Student: An arginine in one loop of this target, a glutaredoxin domain-containing protein from the Bacillus cereus group, sits right beside a cysteine and meets both chains of the antibody Fv.

The target sequence: MKEIILYGHDRCPYCVNAKDWLGKNSIPFLMKDITIKENADEYAQYNEQGVPLLVVKDLENQTEEKLLGFNPDSYAKKIGK

The starting Fv: VH: QVQLVQSGGGLVKPGGSLRLSCAASGFTISSHSMSWIRQAPGKGLEWVSDIKADGGITEYADFVKGRLTISRDNVKNSMYLHMNSLRVEDTAVYYCARLMTDEDVWGQGTLVTVSA VL: EIVMTQSPGTLSLSPGETATLSCRASQMSPFNFLAWYQQRRGQAPRLLIYGVSFRATDTPDRFRGSGSGTDFILTISRLEPEDFAVYYCQYDGVGGKTFGQGTKLEIK

Predicted starting complex, target first:
């Protein structure tokens, strides 16, 4: 079982593209707007520069992976699409 | 077509209250972050408040100090600005807006006049 | 709170000239959520530029945004009569948005 989080913002073109791709592929995900304080604090813990940031948590194995930026092929591989 | 239609402005005395309305058509208002922005006569644009798509989290400019409250009614596909304890300096045209990447949607503006 | 300061306050130019409008943020941000708006007399604001340098839908290519860190520029080449308006920069920060105070571009 995987939990998918997308950190981004509506004024970020690649964030909008990532959100649209996830929606079109019927992938459940949690959008976290990084202009909201709590989300910004969470985002900062990944020590990345830029958005979107995709975080894929494998709840069964208690592991996670992160992808900076939007690339459909990379998203598909990490999500198992 | 996507549009925002505003209502609810007018003249009110200092200390008074007013509710501004913003009705959305052509999109689902709860799926987007929405903003209130004001402009006093002859002055610049000033951000007032946002309501975020994320769980309806609300944010306010510092000058608001609890006097203005943003809310959303998903059934009516509408957003509101509840204005209380109004001051003369709150006199402005108030815009509702959906601010996005390459295309904004703005309401037509609603004049609020606070005068004794 | 991030403060956006625009300069000059007023810029007087003729059609055909190039306008350079500046916007300075009071703090650096790791994200470039900076936009430019045009407001013609009696109208609602219109988005011109987002993400520092991306032109919004229907923004002519004579409008160019640039900058980094705390310093941002809007350049308008080959000024047309309809370009004489007020311009605002706008920043999306954590916990809120901020507009600059505006630059009025007026015909000389």
């Amino acid at each position: 079982m995987k939990e998918i989080i997308l950190y981004g913002h509506d004024r970020c073109p690649y964030c909008v593209n990532a959100k649209d791709w996830l929606g079109k592929n019927s992938i459940p995900f949690l959008m976290k707007d990084i202009t909201i304080k709590e989300n910004a604090d969470e985002y900062a813990q990944y020590n990345e520069q830029g958005v979107p940031l995709l975080v894929v948590k494998d709840l069964e194995n208690q592991t996670e992976e992160k992808l900076l930026g939007f690339n459909p092929d990379s998203y598909a591989k990490k999500i198992g699409k | 077509q996507v549009q925002l239609v505003q209502s609810g402005g007018g003249l009110v005395k200092p200390g008074g209250s007013l509710r501004l309305s913003c009705a959305a058509s052509g999109f689902t208002i709860s799926s987007h972050s929405m903003s209130w922005i004001r402009q006093a006569p002859g002055k610049g644009l000033e951000w007032v408040s946002d309501i975020k798509a994320d769980g309806g989290i609300t944010e306010y400019a510092d000058f608001v100090k609890g006097r203005l409250t943003i809310s959303r009614d998903n059934v009516k596909n509408s957003m509101y600005l509840h204005m209380n304890s109004l001051r003369v300096e709150d006199t402005a045209v108030y815009y509702c807006a959906r601010l996005m990447t390459d295309e904004d949607v703005w309401g037509q503006g609603t004049l609020v006049t606070v005068s004794a | 709170e991030i403060v956006m300061t625009q300069s000059p306050g007023t810029l007087s130019l003729s059609p055909g000239e190039t306008a350079t409008l500046s916007c300075r943020a009071s703090q650096m941000s790791p994200f470039n959520f900076l936009a430019w708006y045009q407001q013609r007399r009696g109208q609602a604001p219109r988005l011109l530029i987002y993400g520092v340098s991306f032109r919004a839908t229907d923004t002519p290519d004579r409008f160019r945004g640039s900058g980094s860190g705390t310093d941002f520029i809007l350049t308008i080449s080959r000024l047309e009569p309809e370009d004489f308006a007020v311009y605002y920069c706008q920043y999306d920060g954590v916990g809120g948005k901020t507009f600059g105070q505006g630059t009025k571009l007026e015909i000389k």

How does the binder meet it?

Tutor: Every structure and effect on binding here comes from computation rather than experiment. H: and L: mark the binder's heavy and light chains, numbered sequentially along each; unprefixed residues are the target's. Your arginine, Arg11, forms a salt bridge with H:Asp104 and hydrogen-bonds to L:Tyr37. Each step is compared with the reference, the best design so far.

Student: Is binding preserved with H:Glu59 to Arg, L:Tyr50 to His, L:Gly93 to Glu and L:Val94 to Gly?

Tutor: No, it is predicted to be greatly reduced, and no reliable pose emerges. Framework L:Tyr50 rests on Pro13, and L:Val94 in CDR-L3 on Thr35, Lys37 and Ala40; the other two only graze the target. Losing nonpolar surface may hurt, but no substitution is isolated.

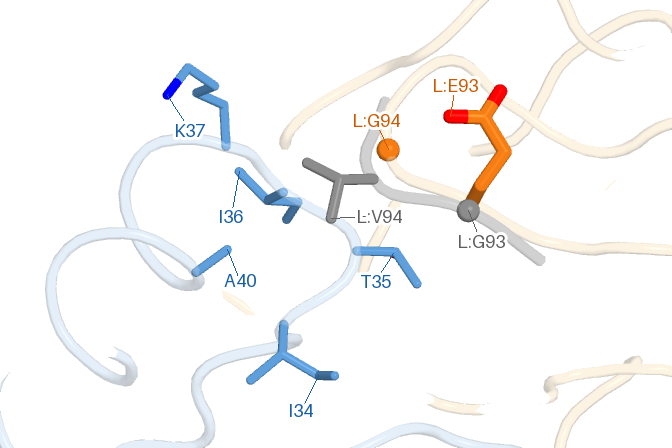
L:Val94 to Gly and L:Gly93 to Glu near Thr35, Lys37 and Ala40, with old side chains gray, new ones orange and target residues blue. Only one of the repeated predictions is pictured each time, with dashes for its possible hydrogen bonds; the description keeps to bonds found in a majority of the models.

Student: Would L:Asp92 to Asn with L:Gly95 to Glu improve on the reference?

Tutor: No, it is a large predicted setback, with no dependable pose. In CDR-L3, L:Asp92 hydrogen-bonds to His9, and the backbone of L:Gly95 bonds to that of Thr35. That close approach may need glycine's small size.

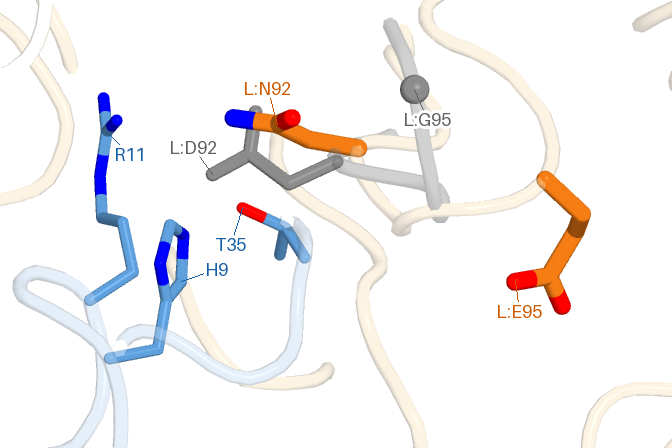
L:Asp92 to Asn and L:Gly95 to Glu, overlaid on the earlier pose, near His9, Arg11 and Thr35.

Student: What happens to affinity with H:Ser33 to Lys and H:Leu99 to Ile?

Tutor: Predicted affinity falls sharply, and the pose is uncertain. H:Ser33 in CDR-H1 just brushes Asp10 and Asp33, and H:Leu99 in CDR-H3 brushes Arg11. Lysine might seem suited to those acids, but may lack room.

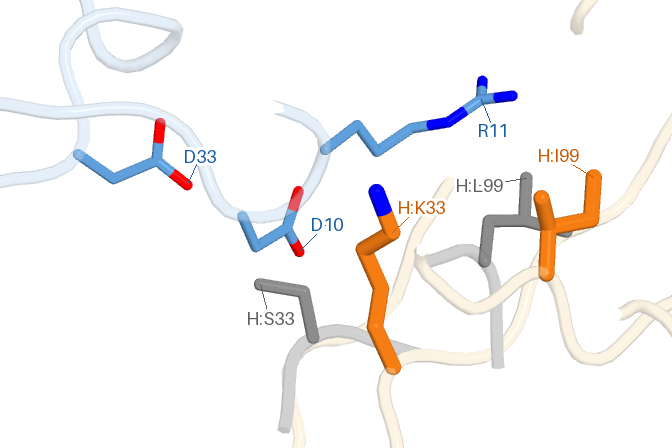
H:Ser33 to Lys and H:Leu99 to Ile near Asp10, Arg11 and Asp33.

Student: Can you tell me whether L:Val94 to Leu with L:Gly95 to His improves affinity?

Tutor: No, computed affinity drops steeply, without a convincing pose. Both substitutions add bulk where CDR-L3 lies against Thr35, so crowding is plausible.

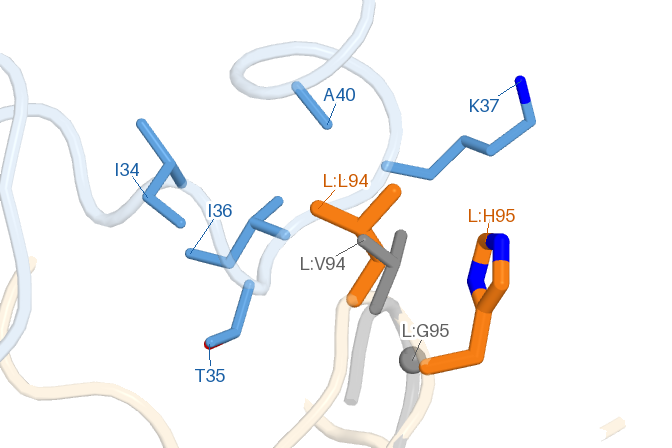
L:Val94 to Leu and L:Gly95 to His, overlaid on the earlier pose, near Thr35, Lys37 and Ala40.

Student: Should H:Gly55 to Arg with L:Phe33 to Leu bind worse than the reference?

Tutor: No, it is predicted to bind better, and becomes the reference. In CDR-H2, arginine forms a salt bridge with Glu38, where glycine has no lasting contact. In CDR-L1, leucine keeps phenylalanine's His9 contact but trades Ile34, Thr35 and Val51 for Arg11 and Cys12. Either could explain the gain, which comes despite losing the L:Asp92 hydrogen bond to His9 and the H:Thr101 contact with Val16.

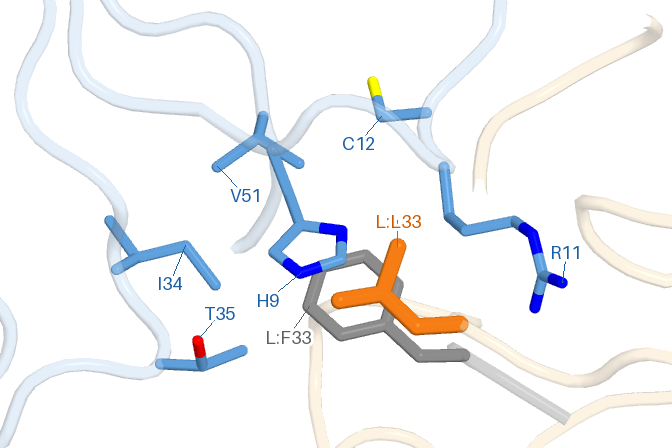
L:Phe33 to Leu among His9, Arg11, Cys12, Ile34, Thr35 and Val51.

Student: Does binding survive L:Phe31 to Trp with L:Leu33 to His?

Tutor: It is predicted to weaken. L:Phe31 in CDR-L1 lies against Ile34, Tyr43, Gly50 and Val51, a largely nonpolar patch; tryptophan keeps only Ile34, perhaps being too large to settle in. Histidine retains His9 but loses Arg11 and Cys12.

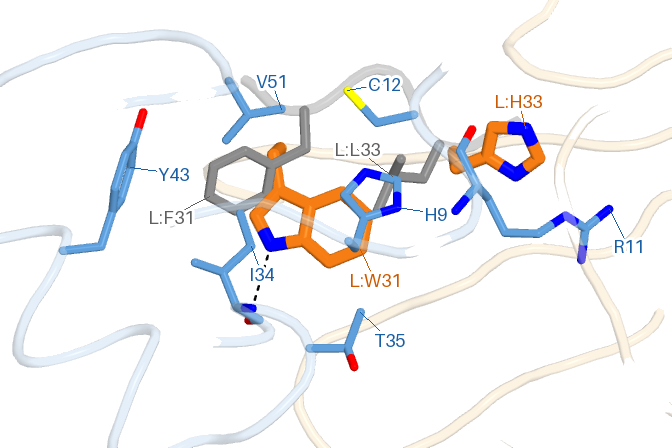
L:Phe31 to Trp and L:Leu33 to His near His9, Cys12, Ile34, Tyr43 and Val51.

Student: Would swapping in H:Thr101 to Gln and L:Leu33 to Tyr be an improvement?

Tutor: No, a computed setback. In CDR-H3, glutamine keeps the backbone bond to Asp10 but leans on Val16 instead of Arg11. Tyrosine touches only His9, perhaps fitting less well than leucine. Hydrogen bonds gained from H:Asp54 to Asn39 and L:Asp92 to His9 apparently do not compensate.

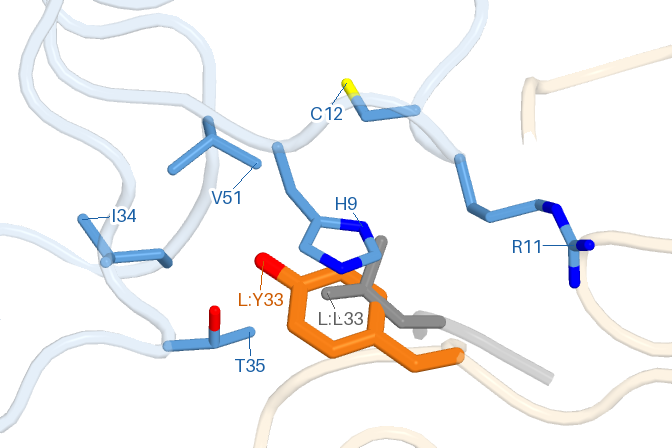
L:Leu33 to Tyr near His9, Arg11 and Cys12.

Student: What do L:Pro30 to Thr and L:Gly93 to Thr do to affinity?

Tutor: Predicted affinity holds steady, and the reference stays. Proline in CDR-L1 rests on Gln49, whereas threonine only skims Gln49 and Gly50. L:93 grazes Thr35 either way, and H:Thr101 regains Val16. These look like tolerant edge positions.

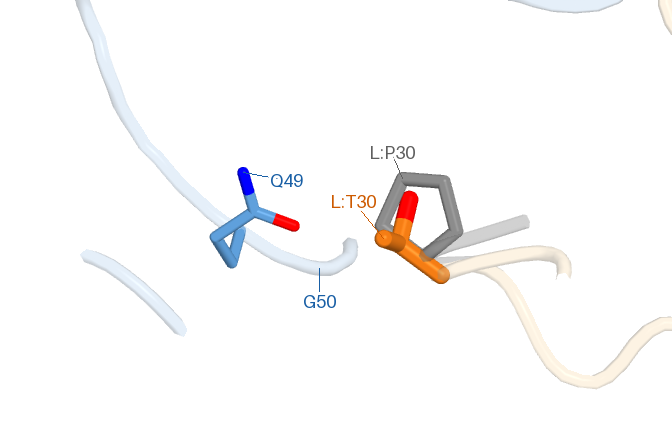
L:Pro30 to Thr beside Gln49 and Gly50.

Student: Does H:Lys52 to Tyr with L:Gly51 to Glu improve affinity?

Tutor: No, modelled affinity drops. Tyrosine in CDR-H2 keeps lysine's Thr35 hydrogen bond and Ile36 contact, and adds packing on Asp33. Glutamate in CDR-L2 presses on Pro13, which glycine only brushes, while L:Leu33 loses Cys12. Removing a positive charge near Asp33, or placing a negative one against proline, may be the cost.

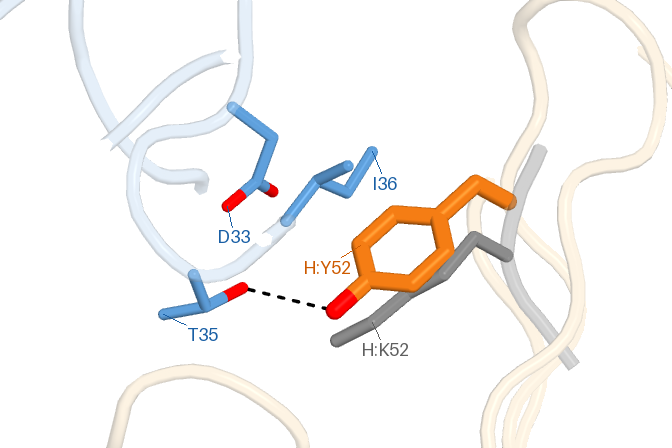
H:Lys52 to Tyr beside Asp33, Thr35 and Ile36.

Student: Should H:Thr101 to Gly with L:Gly93 to Ser bind worse?

Tutor: No, it is expected to bind better, and both are carried forward. Glycine gives up packing on Arg11 but keeps the backbone bond to Asp10; serine still just grazes Thr35. Elsewhere, H:Lys52 gains a salt bridge with Asp33, and L:Gln90 loses a hydrogen bond to Arg11. Perhaps trimming CDR-H3 lets the binder settle differently.

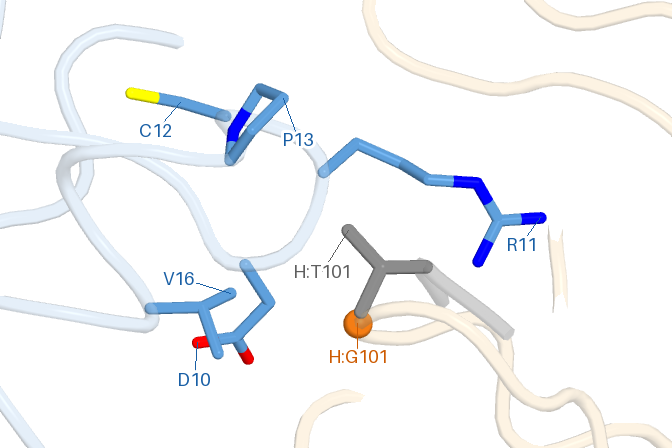
H:Thr101 to Gly near Asp10, Arg11 and Val16.

Student: Is binding preserved with H:Asp54 to Gly and L:Leu33 to Arg?

Tutor: No, the predicted loss is large. Glycine in CDR-H2 gives up aspartate's Ile36 contact and Asn39 hydrogen bond. Arginine keeps only His9, and Arg11 may repel it. H:Gly101 gains a backbone bond to Arg11, but H:Lys52 loses its salt bridge and L:Asp92 leaves His9.

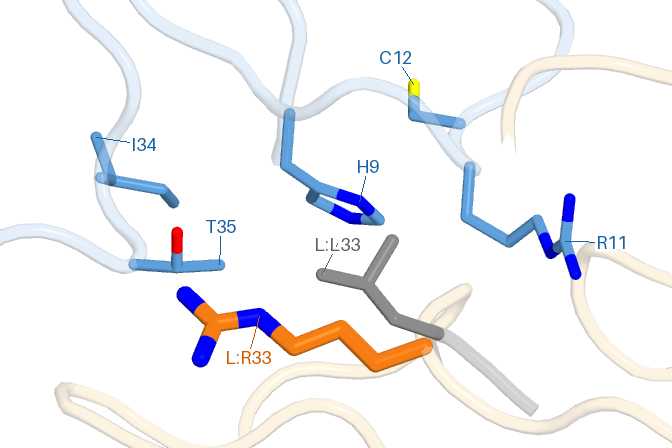
L:Leu33 to Arg near His9, Arg11 and Cys12.

Student: Would H:Lys52 to Pro with L:Leu33 to Met make a better reference?

Tutor: No, it is a major predicted setback, with no trustworthy pose. Proline cannot supply lysine's bonds to Asp33 and Thr35, and may distort CDR-H2. Methionine replaces the leucine against His9, Arg11 and Cys12, but its share is unknown.

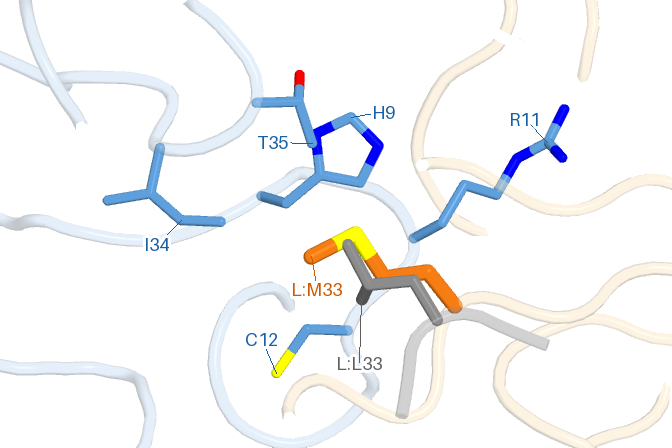
L:Leu33 to Met near His9, Arg11 and Cys12.

Student: What happens with H:Ser33 to Lys and L:Phe31 to Leu?

Tutor: Computed affinity falls a long way. Lysine, replacing a serine that skims Asp33, hydrogen-bonds to His9, and H:Gly101 bonds to Arg11. But leucine keeps only Ile34, and L:Phe54 loses its Tyr14 contact. Leucine may underfill the patch, though this lysine also appears in an earlier large loss.

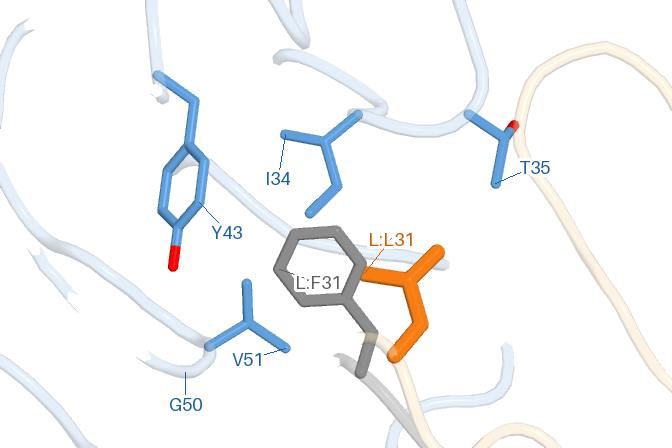
L:Phe31 to Leu near Ile34, Tyr43, Gly50 and Val51.

Student: Can you tell me whether H:Leu99 to Glu with L:Ser93 to Gln raises affinity?

Tutor: No, predicted affinity drops. Glutamate only skims His9 and Arg11, with no salt bridge, much as leucine skims Arg11; glutamine grazes Thr35 as serine does. The contacts do not explain the loss.

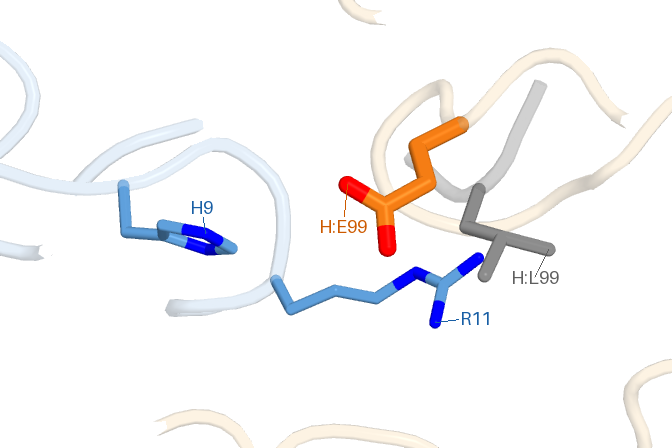
H:Leu99 to Glu near His9 and Arg11.

Student: Should L:Phe31 to Tyr with L:Leu33 to Asp bind worse than the reference?

Tutor: Yes, far worse in the prediction. Tyrosine keeps Ile34 and gains packing and a backbone hydrogen bond with His9, but leaves Tyr43, Gly50 and Val51, perhaps because its hydroxyl fits poorly there. Aspartate keeps only His9. H:Gly101 bonds to Arg11, but the H:Lys52 salt bridge goes, as do the contacts of L:Phe54 with Tyr14 and L:Asp92 with His9.

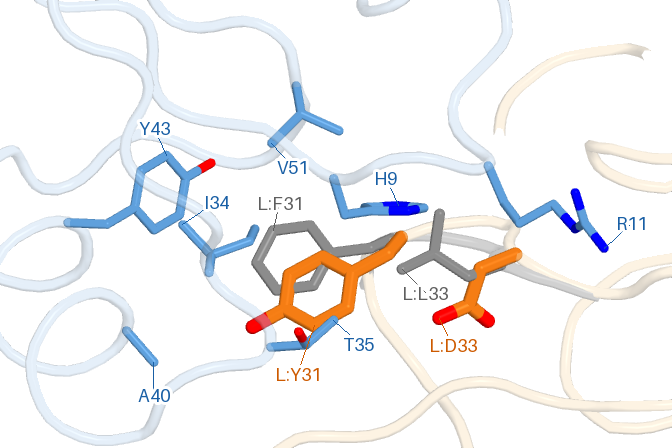
L:Phe31 to Tyr and L:Leu33 to Asp near His9, Arg11, Ile34, Tyr43 and Val51.

Student: Is binding preserved with H:Asp54 to Glu and H:Met100 to Tyr?

Tutor: Preserved and improved, the prediction says, so this becomes the reference. Glutamate keeps Ile36 and Asn39 and adds a hydrogen bond to the Asp33 backbone, probably through its longer reach. Tyrosine in CDR-H3 keeps methionine's Asp10 contact and also covers nonpolar Val16. Either or both may contribute.

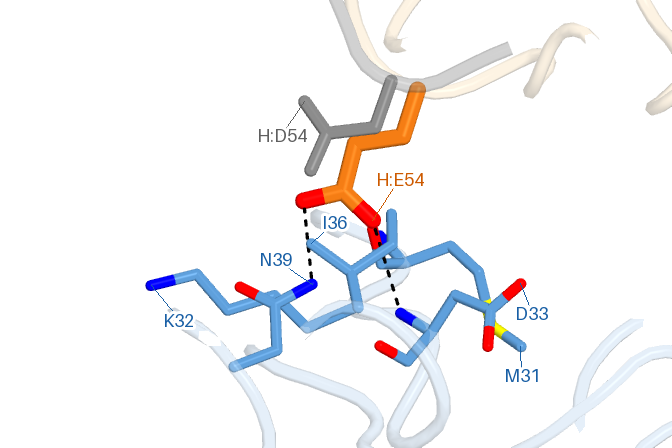
H:Asp54 to Glu beside Asp33, Ile36 and Asn39.

Student: Would H:Thr58 to Lys, H:Asp102 to Ser, L:Ser29 to Val and L:Pro30 to Arg improve on the reference?

Tutor: Yes, a predicted improvement, and all are kept. The first three, in CDR-H2, CDR-H3 and CDR-L1, make no lasting target contact before or after. Arginine skims Tyr43 and Gln49 where proline skims Gly50, and L:Phe31 gains Gln49. The contacts explain little; loop shape or added positive charge may matter.

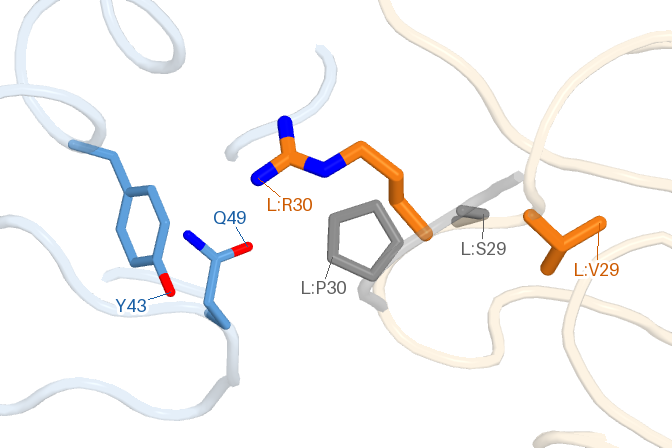
L:Pro30 to Arg and L:Ser29 to Val near Tyr43 and Gln49.

Student: Which design is best overall?

Tutor: That last one, predicted to bind far better than the start, with a confidently modelled interface.

Its sequence: VH: QVQLVQSGGGLVKPGGSLRLSCAASGFTISSHSMSWIRQAPGKGLEWVSDIKAERGIKEYADFVKGRLTISRDNVKNSMYLHMNSLRVEDTAVYYCARLYGSEDVWGQGTLVTVSA VL: EIVMTQSPGTLSLSPGETATLSCRASQMVRFNLLAWYQQRRGQAPRLLIYGVSFRATDTPDRFRGSGSGTDFILTISRLEPEDFAVYYCQYDSVGGKTFGQGTKLEIK

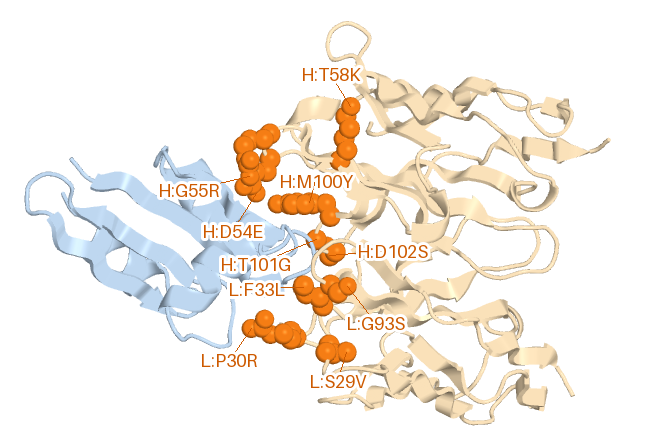
The final complex, target pale blue and binder pale orange, with side chains that differ from the start as orange spheres.

Student: So what does this target want from a binder?

Tutor: Since substitutions always come in groups, individual preferences are inferences. Around Arg11, the predictions favor keeping acidic H:Asp104 and hydrogen-bonding L:Tyr37, with leucine at L:33 reaching His9, Arg11 and Cys12. Glycine at H:101 suffices for backbone bonds to Asp10 and Arg11.

From Asp33 to Asn39, they favor lysine at H:52 for Asp33 and Thr35, glutamate at H:54 for the Asp33 backbone and Asn39, arginine at H:55 for Glu38, and compact L:Val94 and L:Gly95 against Thr35. Aromatic rings suit the nonpolar patches: L:Phe31 on Ile34, Tyr43 and Val51, L:Tyr50 and L:Phe54 on Pro13, and H:Tyr100 on Val16.

They disfavor bulk at L:95, lysine at H:33, polar or charged side chains at L:33, and replacing L:Phe31 or H:Lys52, even with residues that offer a new contact.